# Tuning a nanobody against a carbohydrate-binding protein

The target is a carbohydrate-binding protein from Actinomycetes.

Target sequence: MNRWKSSPHRYPPDYADSWVENSVFAPVAGGYTLHVGYANGSGATASHGLVVNGNSQGVLSYPVTGWDNWQPVSVTLNAGWNTIRLTKGDLHTEVDYLELQ

Starting nanobody, numbered sequentially: QVQLAESGGGLVQAGGSLRLSCAASGRTSNLYKIGWFRQAPGKERDFVAGIYLSSGTTYYADSVKGRFTITRDNYKNTLYLQMDSLKPEDTAVYYCKGFYTDESTRSVEEVWGQGTLVTVSS

Backbone model:
Amino acid sequence: MNRWKSSPHRYPPDYADSWVENSVFAPVAGGYTLHVGYANGSGATASHGLVVNGNSQGVLSYPVTGWDNWQPVSVTLNAGWNTIRLTKGDLHTEVDYLELQ
Amino acid sequence: QVQLAESGGGLVQAGGSLRLSCAASGRTSNLYKIGWFRQAPGKERDFVAGIYLSSGTTYYADSVKGRFTITRDNYKNTLYLQMDSLKPEDTAVYYCKGFYTDESTRSVEEVWGQGTLVTVSS
């Protein structure tokens, strides 16, 4: 199983001090490509801050797109469950899922 | 599990209208987004329109913007696609696709309906 739903009852983190958090499972520790499924209809590039297991990884950008898109990002994960937090960035995008590759 | 059933397809002249229905049954409270796709003969399934159920945000393929409108009846667990100003290139089998969450694993699951044929004659 490689794809986990972003919280279905939470709007993306659109205001200061808000965030959305998910867990993903890695069978072994190491480097993974994380796909963040999204839909950005805002008219310009949206963004979130990315935090992995409490460690900031910088900004994840979401180009303007229609439906059912994803952005890749490289992450280093522990074996087992890992915490991925998306914090407020610019504009708005829907976040669907996290998927490990 | 969630099941989807499409209806409302048929034969219509160019410039005409149809309304498709996608009725959801089963554990529908776990649905978080649902959309319409279409497949013309010899082509891949292409996105048409979709909605995020919690926010109500809708998305449309450029080819259908201004002509197609999603609406829903949450009481009946049914999504509608109102198709106006139909063109021959809209001819396809239309499928609804649901996305839902398995509560125990939090994984995303997908389900397709059986499809409904729309034929737009010139």

All structures and outcomes here come from a structural model, so they are plausible predictions that no measurement has checked.

## Mutant 1

What happens on changing the binder's lysine 33 to asparagine, serine 55 to lysine and arginine 106 to tryptophan?

The mutant underperforms the starting design in silico and cannot be placed reliably. Originally, Lys33 forms a salt bridge with target Asp96, Ser55 hydrogen-bonds to target Glu94, and Arg106 pairs backbones with target Lys5. Any of the swaps could be responsible.

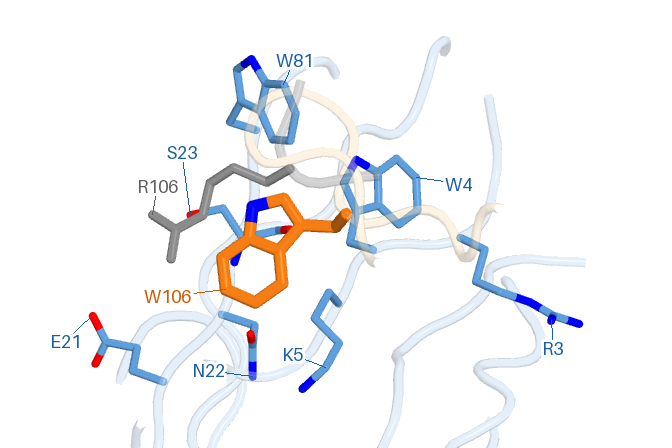
Arginine 106 to tryptophan, overlaid on the earlier pose, with the old side chain gray, the new one orange and target residues, including Trp4 and Lys5, blue. Only one of the repeated predictions is pictured each time, with dashes for its possible hydrogen bonds; the text goes by what most predictions agree on, which may be fewer bonds.

## Mutant 2

How does tyrosine 59 to phenylalanine, in CDR2, fare?

This swap is computed to be highly favorable, and the mutant becomes the current lead. Tyr59 packs against target Ala39 and Trp67 and hydrogen-bonds to the Ala39 backbone. Phe59 gives up that bond but keeps the packing and adds target Asn40, Gly41 and Gly66. A ring without the hydroxyl may settle better against these glycine-containing loops.

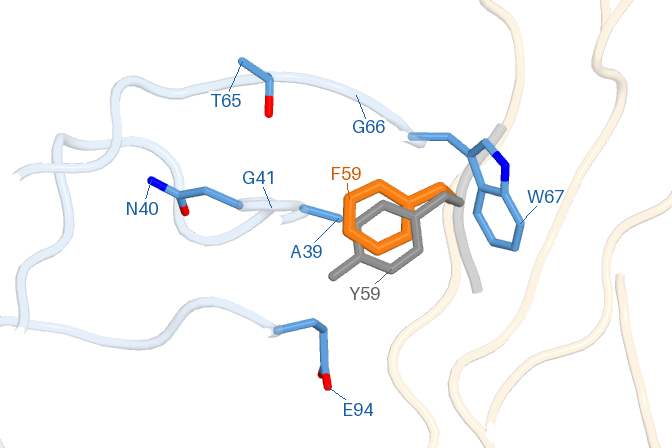
Tyrosine 59 to phenylalanine, beside target Ala39, Asn40, Gly41, Gly66 and Trp67.

## Mutant 3

What about tyrosine 52 to aspartate with serine 55 to threonine, both in CDR2?

By the model, binding is far less likely, and no dependable pose emerges. Tyr52 lies against target Ala39, Trp67, Glu94 and Asp96, hydrogen-bonding to the last. Aspartate removes the ring and probably repels those acids, though the swap at 55 may contribute.

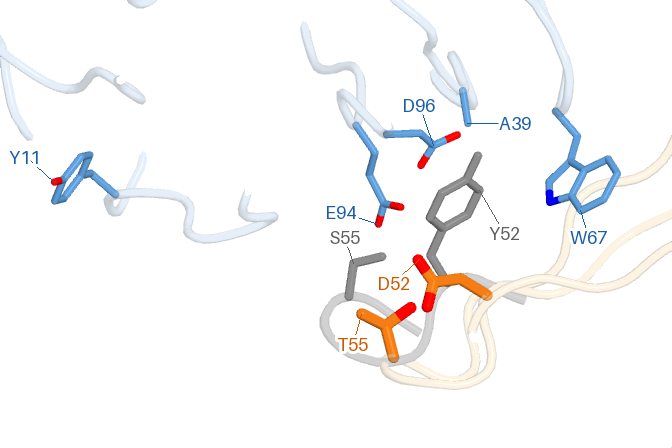
Tyrosine 52 to aspartate and serine 55 to threonine, near target Trp67, Glu94 and Asp96.

## Mutant 4

What follows from tyrosine 32 to phenylalanine, glycine 35 to asparagine and serine 107 to aspartate?

The set is computed to be strongly unfavorable, leaving the binder's placement uncertain. In the current lead, CDR1's Tyr32 rests on target Lys5 and Asp96, Gly35 grazes target Trp67, and CDR3's Ser107 skims target Arg3 and Trp4. Crowding at 35 or the missing hydroxyl at 32 could be the cause.

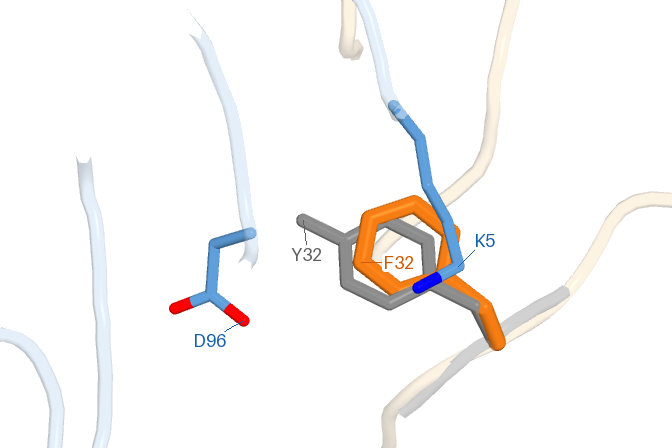
Tyrosine 32 to phenylalanine, overlaid on the earlier pose near target Lys5 and Asp96.

## Mutant 5

How does phenylalanine 59 to asparagine compare with the current lead?

It underperforms badly in silico, with no trustworthy pose. A small polar amide probably cannot replace the broad ring covering target Trp67 and the neighboring loops.

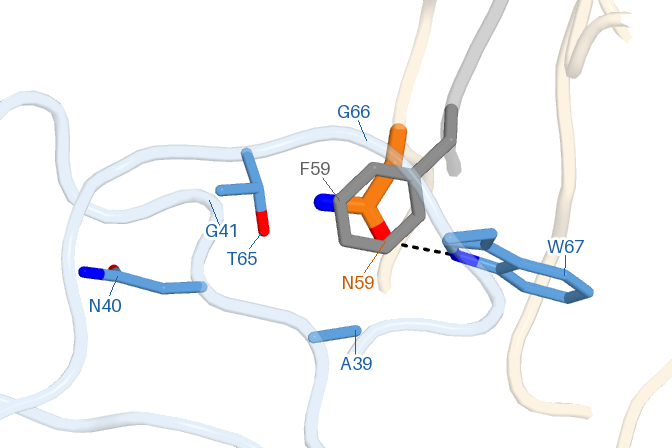
Phenylalanine 59 to asparagine, facing target Ala39, Gly41 and Trp67.

## Mutant 6

In CDR1, what comes of asparagine 30 to tyrosine plus tyrosine 32 to tryptophan?

The pair outperforms the current lead in silico and is carried forward. Trp32 keeps tyrosine's packing on target Lys5 and Asp96, reaches target Tyr97 and hydrogen-bonds to Asp96. Binder Val108 also meets Tyr97. Position 30 has no lasting contact before or after, so the larger indole ring is the likelier explanation, although neither swap is tested alone.

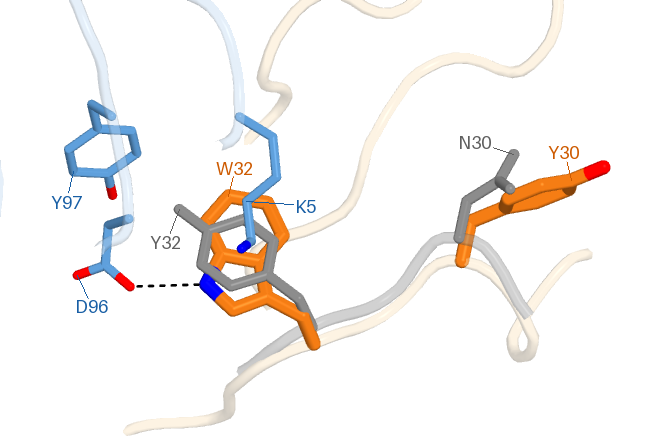
Tyrosine 32 to tryptophan and asparagine 30 to tyrosine, with target Lys5, Asp96 and Tyr97.

## Mutant 7

What is the effect of lysine 33 to isoleucine with threonine 101 to glutamine?

This mutant is much less likely to bind, by the model, which cannot position it with confidence. Isoleucine cannot reproduce the salt bridge from Lys33 to target Asp96, and glutamine may disturb the spot where CDR3's Thr101 meets target Lys5.

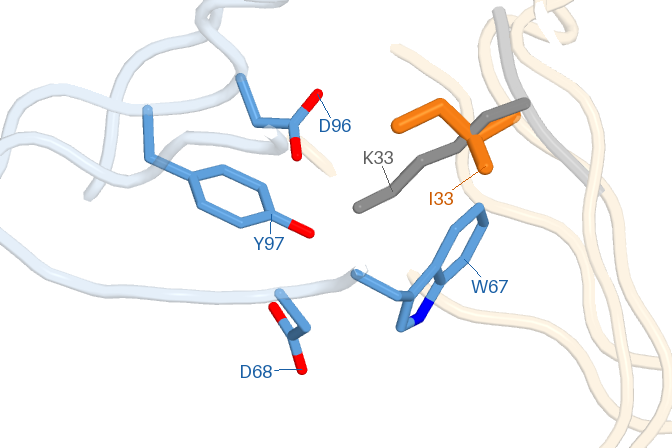
Lysine 33 to isoleucine, superimposed on the earlier pose beside target Trp67, Asp68 and Asp96.

## Mutant 8

How do serine 55 to threonine and phenylalanine 59 to glycine fare together?

They are computed to be very unfavorable, and the pose is unresolved. Glycine leaves no side chain to cover target Ala39 and Trp67, which fits the result for asparagine at 59. Threonine's extra methyl might also hinder the hydrogen bond to target Glu94.

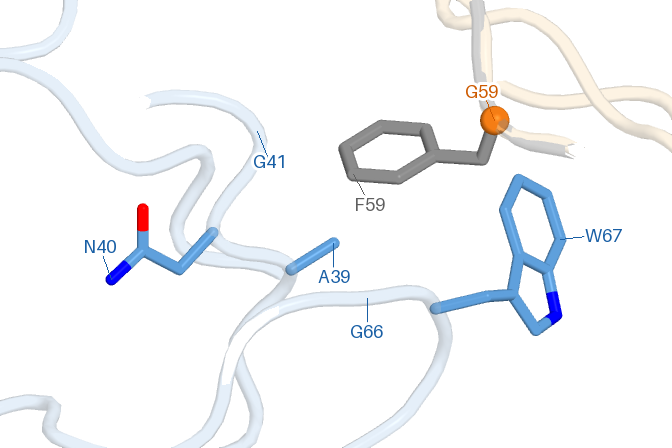
Phenylalanine 59 to glycine, laid onto the earlier pose by target Ala39, Gly66 and Trp67.

## Mutant 9

What does lysine 33 to leucine do on its own?

In silico it underperforms by a wide margin and yields no reliable pose. Lysine lays its hydrocarbon stem against target Trp67 while its charged tip pairs with target Asp96. Leucine offers only branched hydrocarbon, suggesting that this CDR1 position needs lysine's charge, its reach or both.

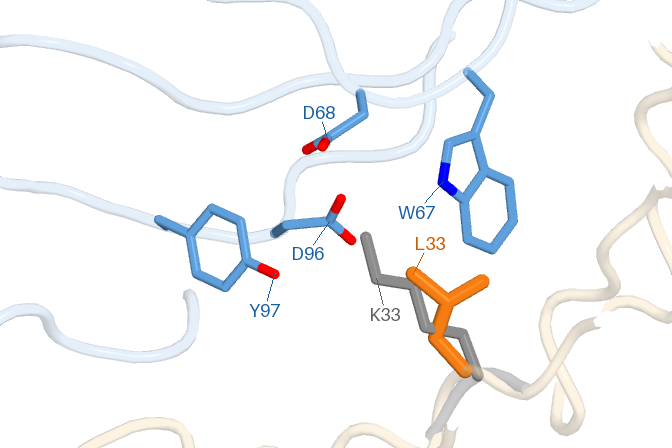
Lysine 33 to leucine, overlaid on the earlier pose with target Trp67 and Asp96.

## Mutant 10

What results from glycine 35 to phenylalanine, serine 55 to alanine and valine 108 to isoleucine?

The model finds binding far less likely and offers no convincing arrangement. Alanine lacks the hydroxyl that bonds to target Glu94. Added bulk may also fit poorly at 35, beside target Trp67, or at 108, where valine nestles against target Arg3, Lys5 and Tyr97. These effects cannot be separated.

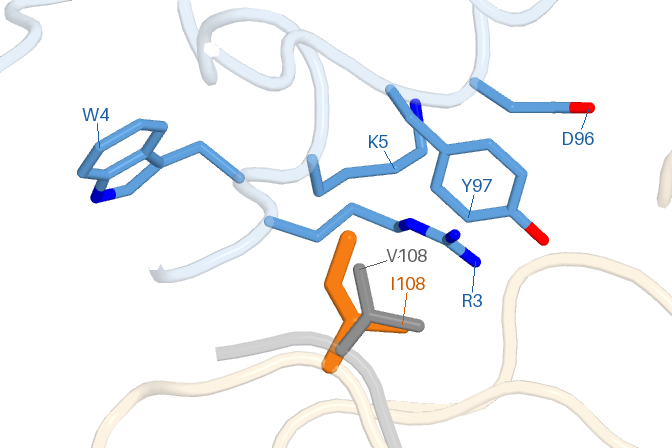
Valine 108 to isoleucine, placed on the earlier pose among target Arg3, Lys5 and Tyr97.

## Mutant 11

What if the binder takes lysine 33 to tyrosine, isoleucine 34 to tyrosine and valine 108 to tyrosine?

The computed effect is sharply unfavorable, with no clear placement. Once again the charge that pairs with target Asp96 is removed. Large rings might also crowd position 108 or position 34, where isoleucine only brushes target Trp67.

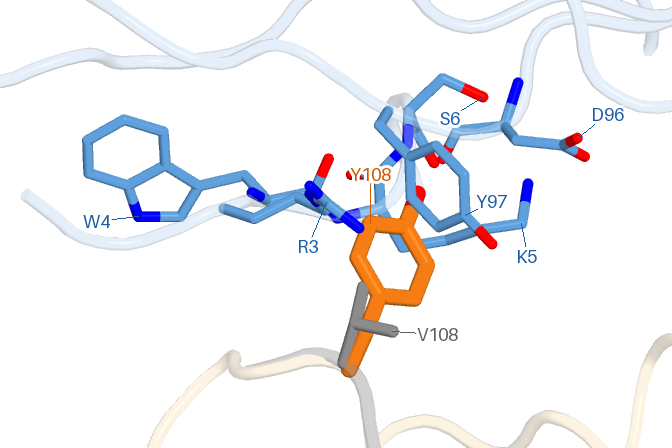
Valine 108 to tyrosine, superimposed on the earlier pose near target Arg3, Lys5 and Tyr97.

## Mutant 12

How does the binder respond to tryptophan 32 to phenylalanine with phenylalanine 59 to tyrosine?

It greatly underperforms in silico. Phe32 still touches target Lys5 and Asp96 but loses target Tyr97 and cannot donate tryptophan's hydrogen bond. Tyr59 regains its bond to the target's Ala39 backbone and loses Asn40.

Elsewhere, binder Tyr52 leaves target Trp67 and binder Thr57 releases target Glu94. A new salt bridge from binder Lys97 to target Asp68 and a backbone bond from Val108 to target Arg3 apparently do not compensate.

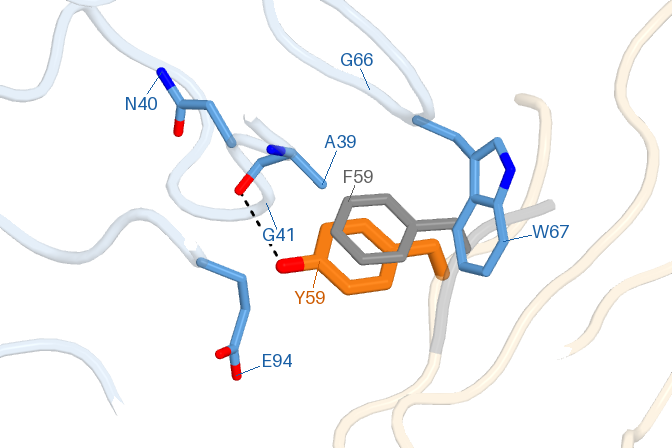
Phenylalanine 59 to tyrosine, beside target Ala39, Asn40 and Trp67.

## Mutant 13

What does serine 54 to lysine, in CDR2, bring?

The swap is computed to be roughly neutral, so the current lead stands. Ser54 has no consistent partner, whereas Lys54 leans on target Tyr11. The new contact seems to add little, perhaps because restraining a flexible side chain has its own cost.

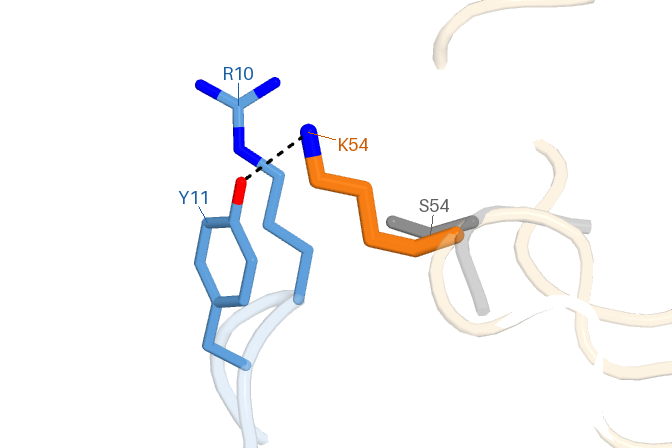
Serine 54 to lysine, near target Arg10 and Tyr11.

## Mutant 14

What happens with tryptophan 32 to lysine, phenylalanine 59 to tyrosine and threonine 101 to isoleucine?

Binding becomes less likely, by the model, and the pose shifts. Lys32 trades tryptophan's contacts for hydrogen bonds to the target's Ser7 and its His9 and Val95 backbones, while position 101 moves from target Lys5 to Ser7. Tyr59 again bonds to target Ala39 and loses Asn40.

Binder Lys33 gains a salt bridge to target Asp68, but Thr57 loses target Glu94 and Val108 loses target Tyr97. The new polar contacts appear to be worth less than the fit they replace.

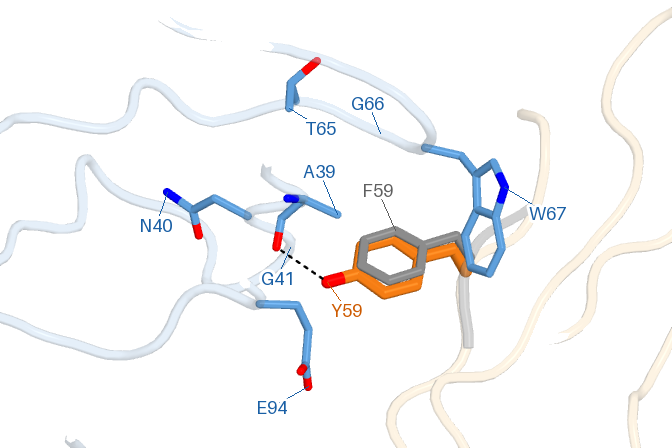
Phenylalanine 59 to tyrosine, with target Ala39, Gly41, Trp67 and Glu94.

## Mutant 15

How do serine 54 to lysine, serine 107 to glutamate and glutamate 110 to glutamine perform as a set?

They outperform the current lead in silico, and all are kept. Lys54 meets target Tyr11, Glu107 lightly touches target Asn2, Arg3 and Trp4, and Gln110 drops glutamate's faint contacts with target Arg3 and Tyr97. Binder Tyr30 and Trp32 gain target Pro8, and Arg106 pairs backbones with target Lys5, though Trp32 loses target Tyr97 and its bond to Asp96.

Since Lys54 alone is neutral, the CDR3 swaps probably matter, by themselves or with it. Moving the negative charge may suit the target's basic first strand, but no new salt bridge appears.

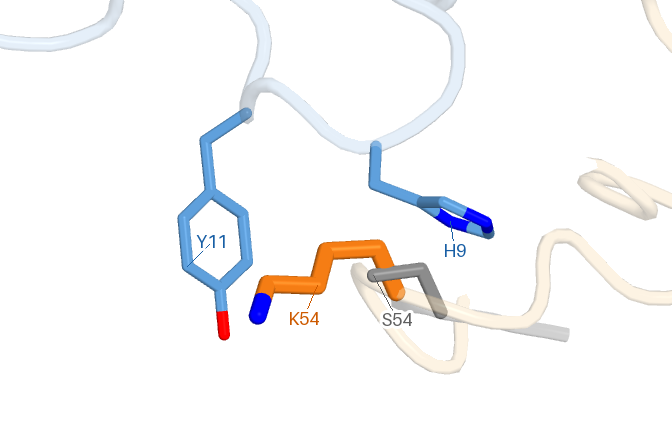
Serine 54 to lysine, alongside target His9 and Tyr11.

## Mutant 16

What about tryptophan 32 to glutamine with threonine 101 to aspartate?

This pair is computed to be unfavorable. Gln32 holds none of tryptophan's contacts with target Lys5, Pro8 and Asp96, and binder Tyr30 also slips off Pro8. Asp101 sits more firmly against target Lys5 than threonine does, but that seems too little to offset losing the ring.

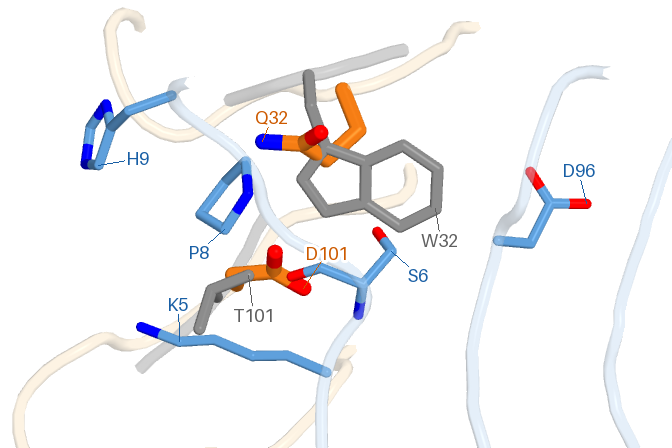
Tryptophan 32 to glutamine and threonine 101 to aspartate, near target Lys5, Pro8 and Asp96.

## Mutant 17

How does isoleucine 34 to methionine, in CDR1, turn out?

The mutant is less likely to bind, by the model. Either side chain only grazes target Trp67, and binder Phe99 gains packing there, so the contacts do not explain the decline.

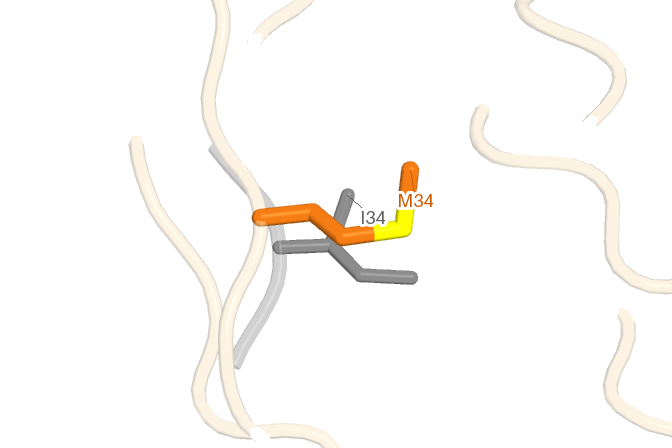
Isoleucine 34 to methionine, with no target residue near enough to draw.

## Mutant 18

What is the effect of tyrosine 52 to leucine?

It underperforms heavily in silico. Leu52 retains target Ala39 and Glu94 but loses Trp67 and Asp96, hydrogen bond included. Binder Ser55 and Thr57 also let go of Glu94, while binder Phe37 and Phe99 pick up Trp67. Tyrosine probably both grips the target and holds CDR2 in position for its neighbors.

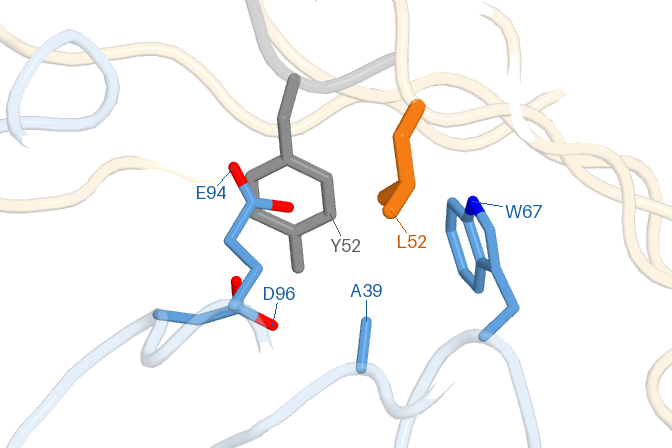
Tyrosine 52 to leucine, among target Ala39, Trp67, Glu94 and Asp96.

## What this target wants from a binder

The best design overall is mutant 15, which carries Tyr30, Trp32, Lys54, Phe59, Glu107 and Gln110. It far outperforms the starting nanobody in silico, although its interface is predicted with only moderate confidence.

Final sequence: QVQLAESGGGLVQAGGSLRLSCAASGRTSYLWKIGWFRQAPGKERDFVAGIYLKSGTTFYADSVKGRFTITRDNYKNTLYLQMDSLKPEDTAVYYCKGFYTDESTREVEQVWGQGTLVTVSS

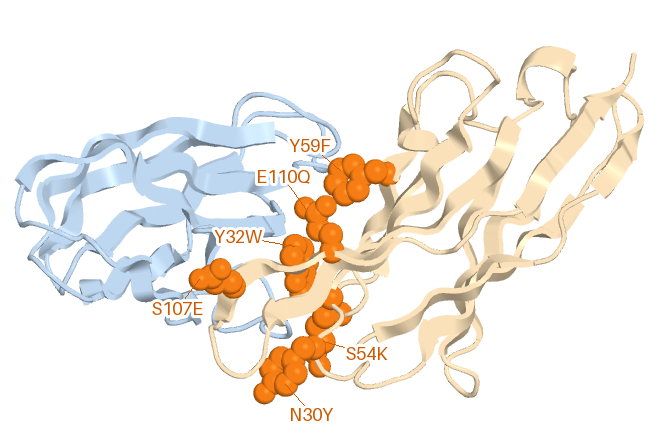
The final complex, with the target pale blue, the binder pale orange and side chains that differ from the start as orange spheres.

The predictions favor aromatic rings around target Trp67 and polar partners for target Glu94 and Asp96. On the binder, that means phenylalanine at 59, tyrosine at 52 to supply both ring and hydroxyl, and lysine at 33 for the salt bridge, with framework Phe47 also against Trp67. The small hydroxyl side chains of Ser55 and Thr57 bond to Glu94, though neither is tested alone.

Toward the target's N-terminus, the model prefers tryptophan at binder position 32, against target Lys5 and Pro8, while CDR3's Arg106 and Val108 pair backbones with target Lys5 and Arg3. Binder Tyr30 is supported only together with Trp32, and Lys54, Glu107 and Gln110 only as a set.

The predictions argue against removing the charge at binder position 33, replacing the rings at 32, 52 or 59 with nonaromatic side chains, restoring the hydroxyl at 59, or putting methionine at 34. Extra bulk at 35 or 108 is also suspect, though that evidence comes only from combined swaps.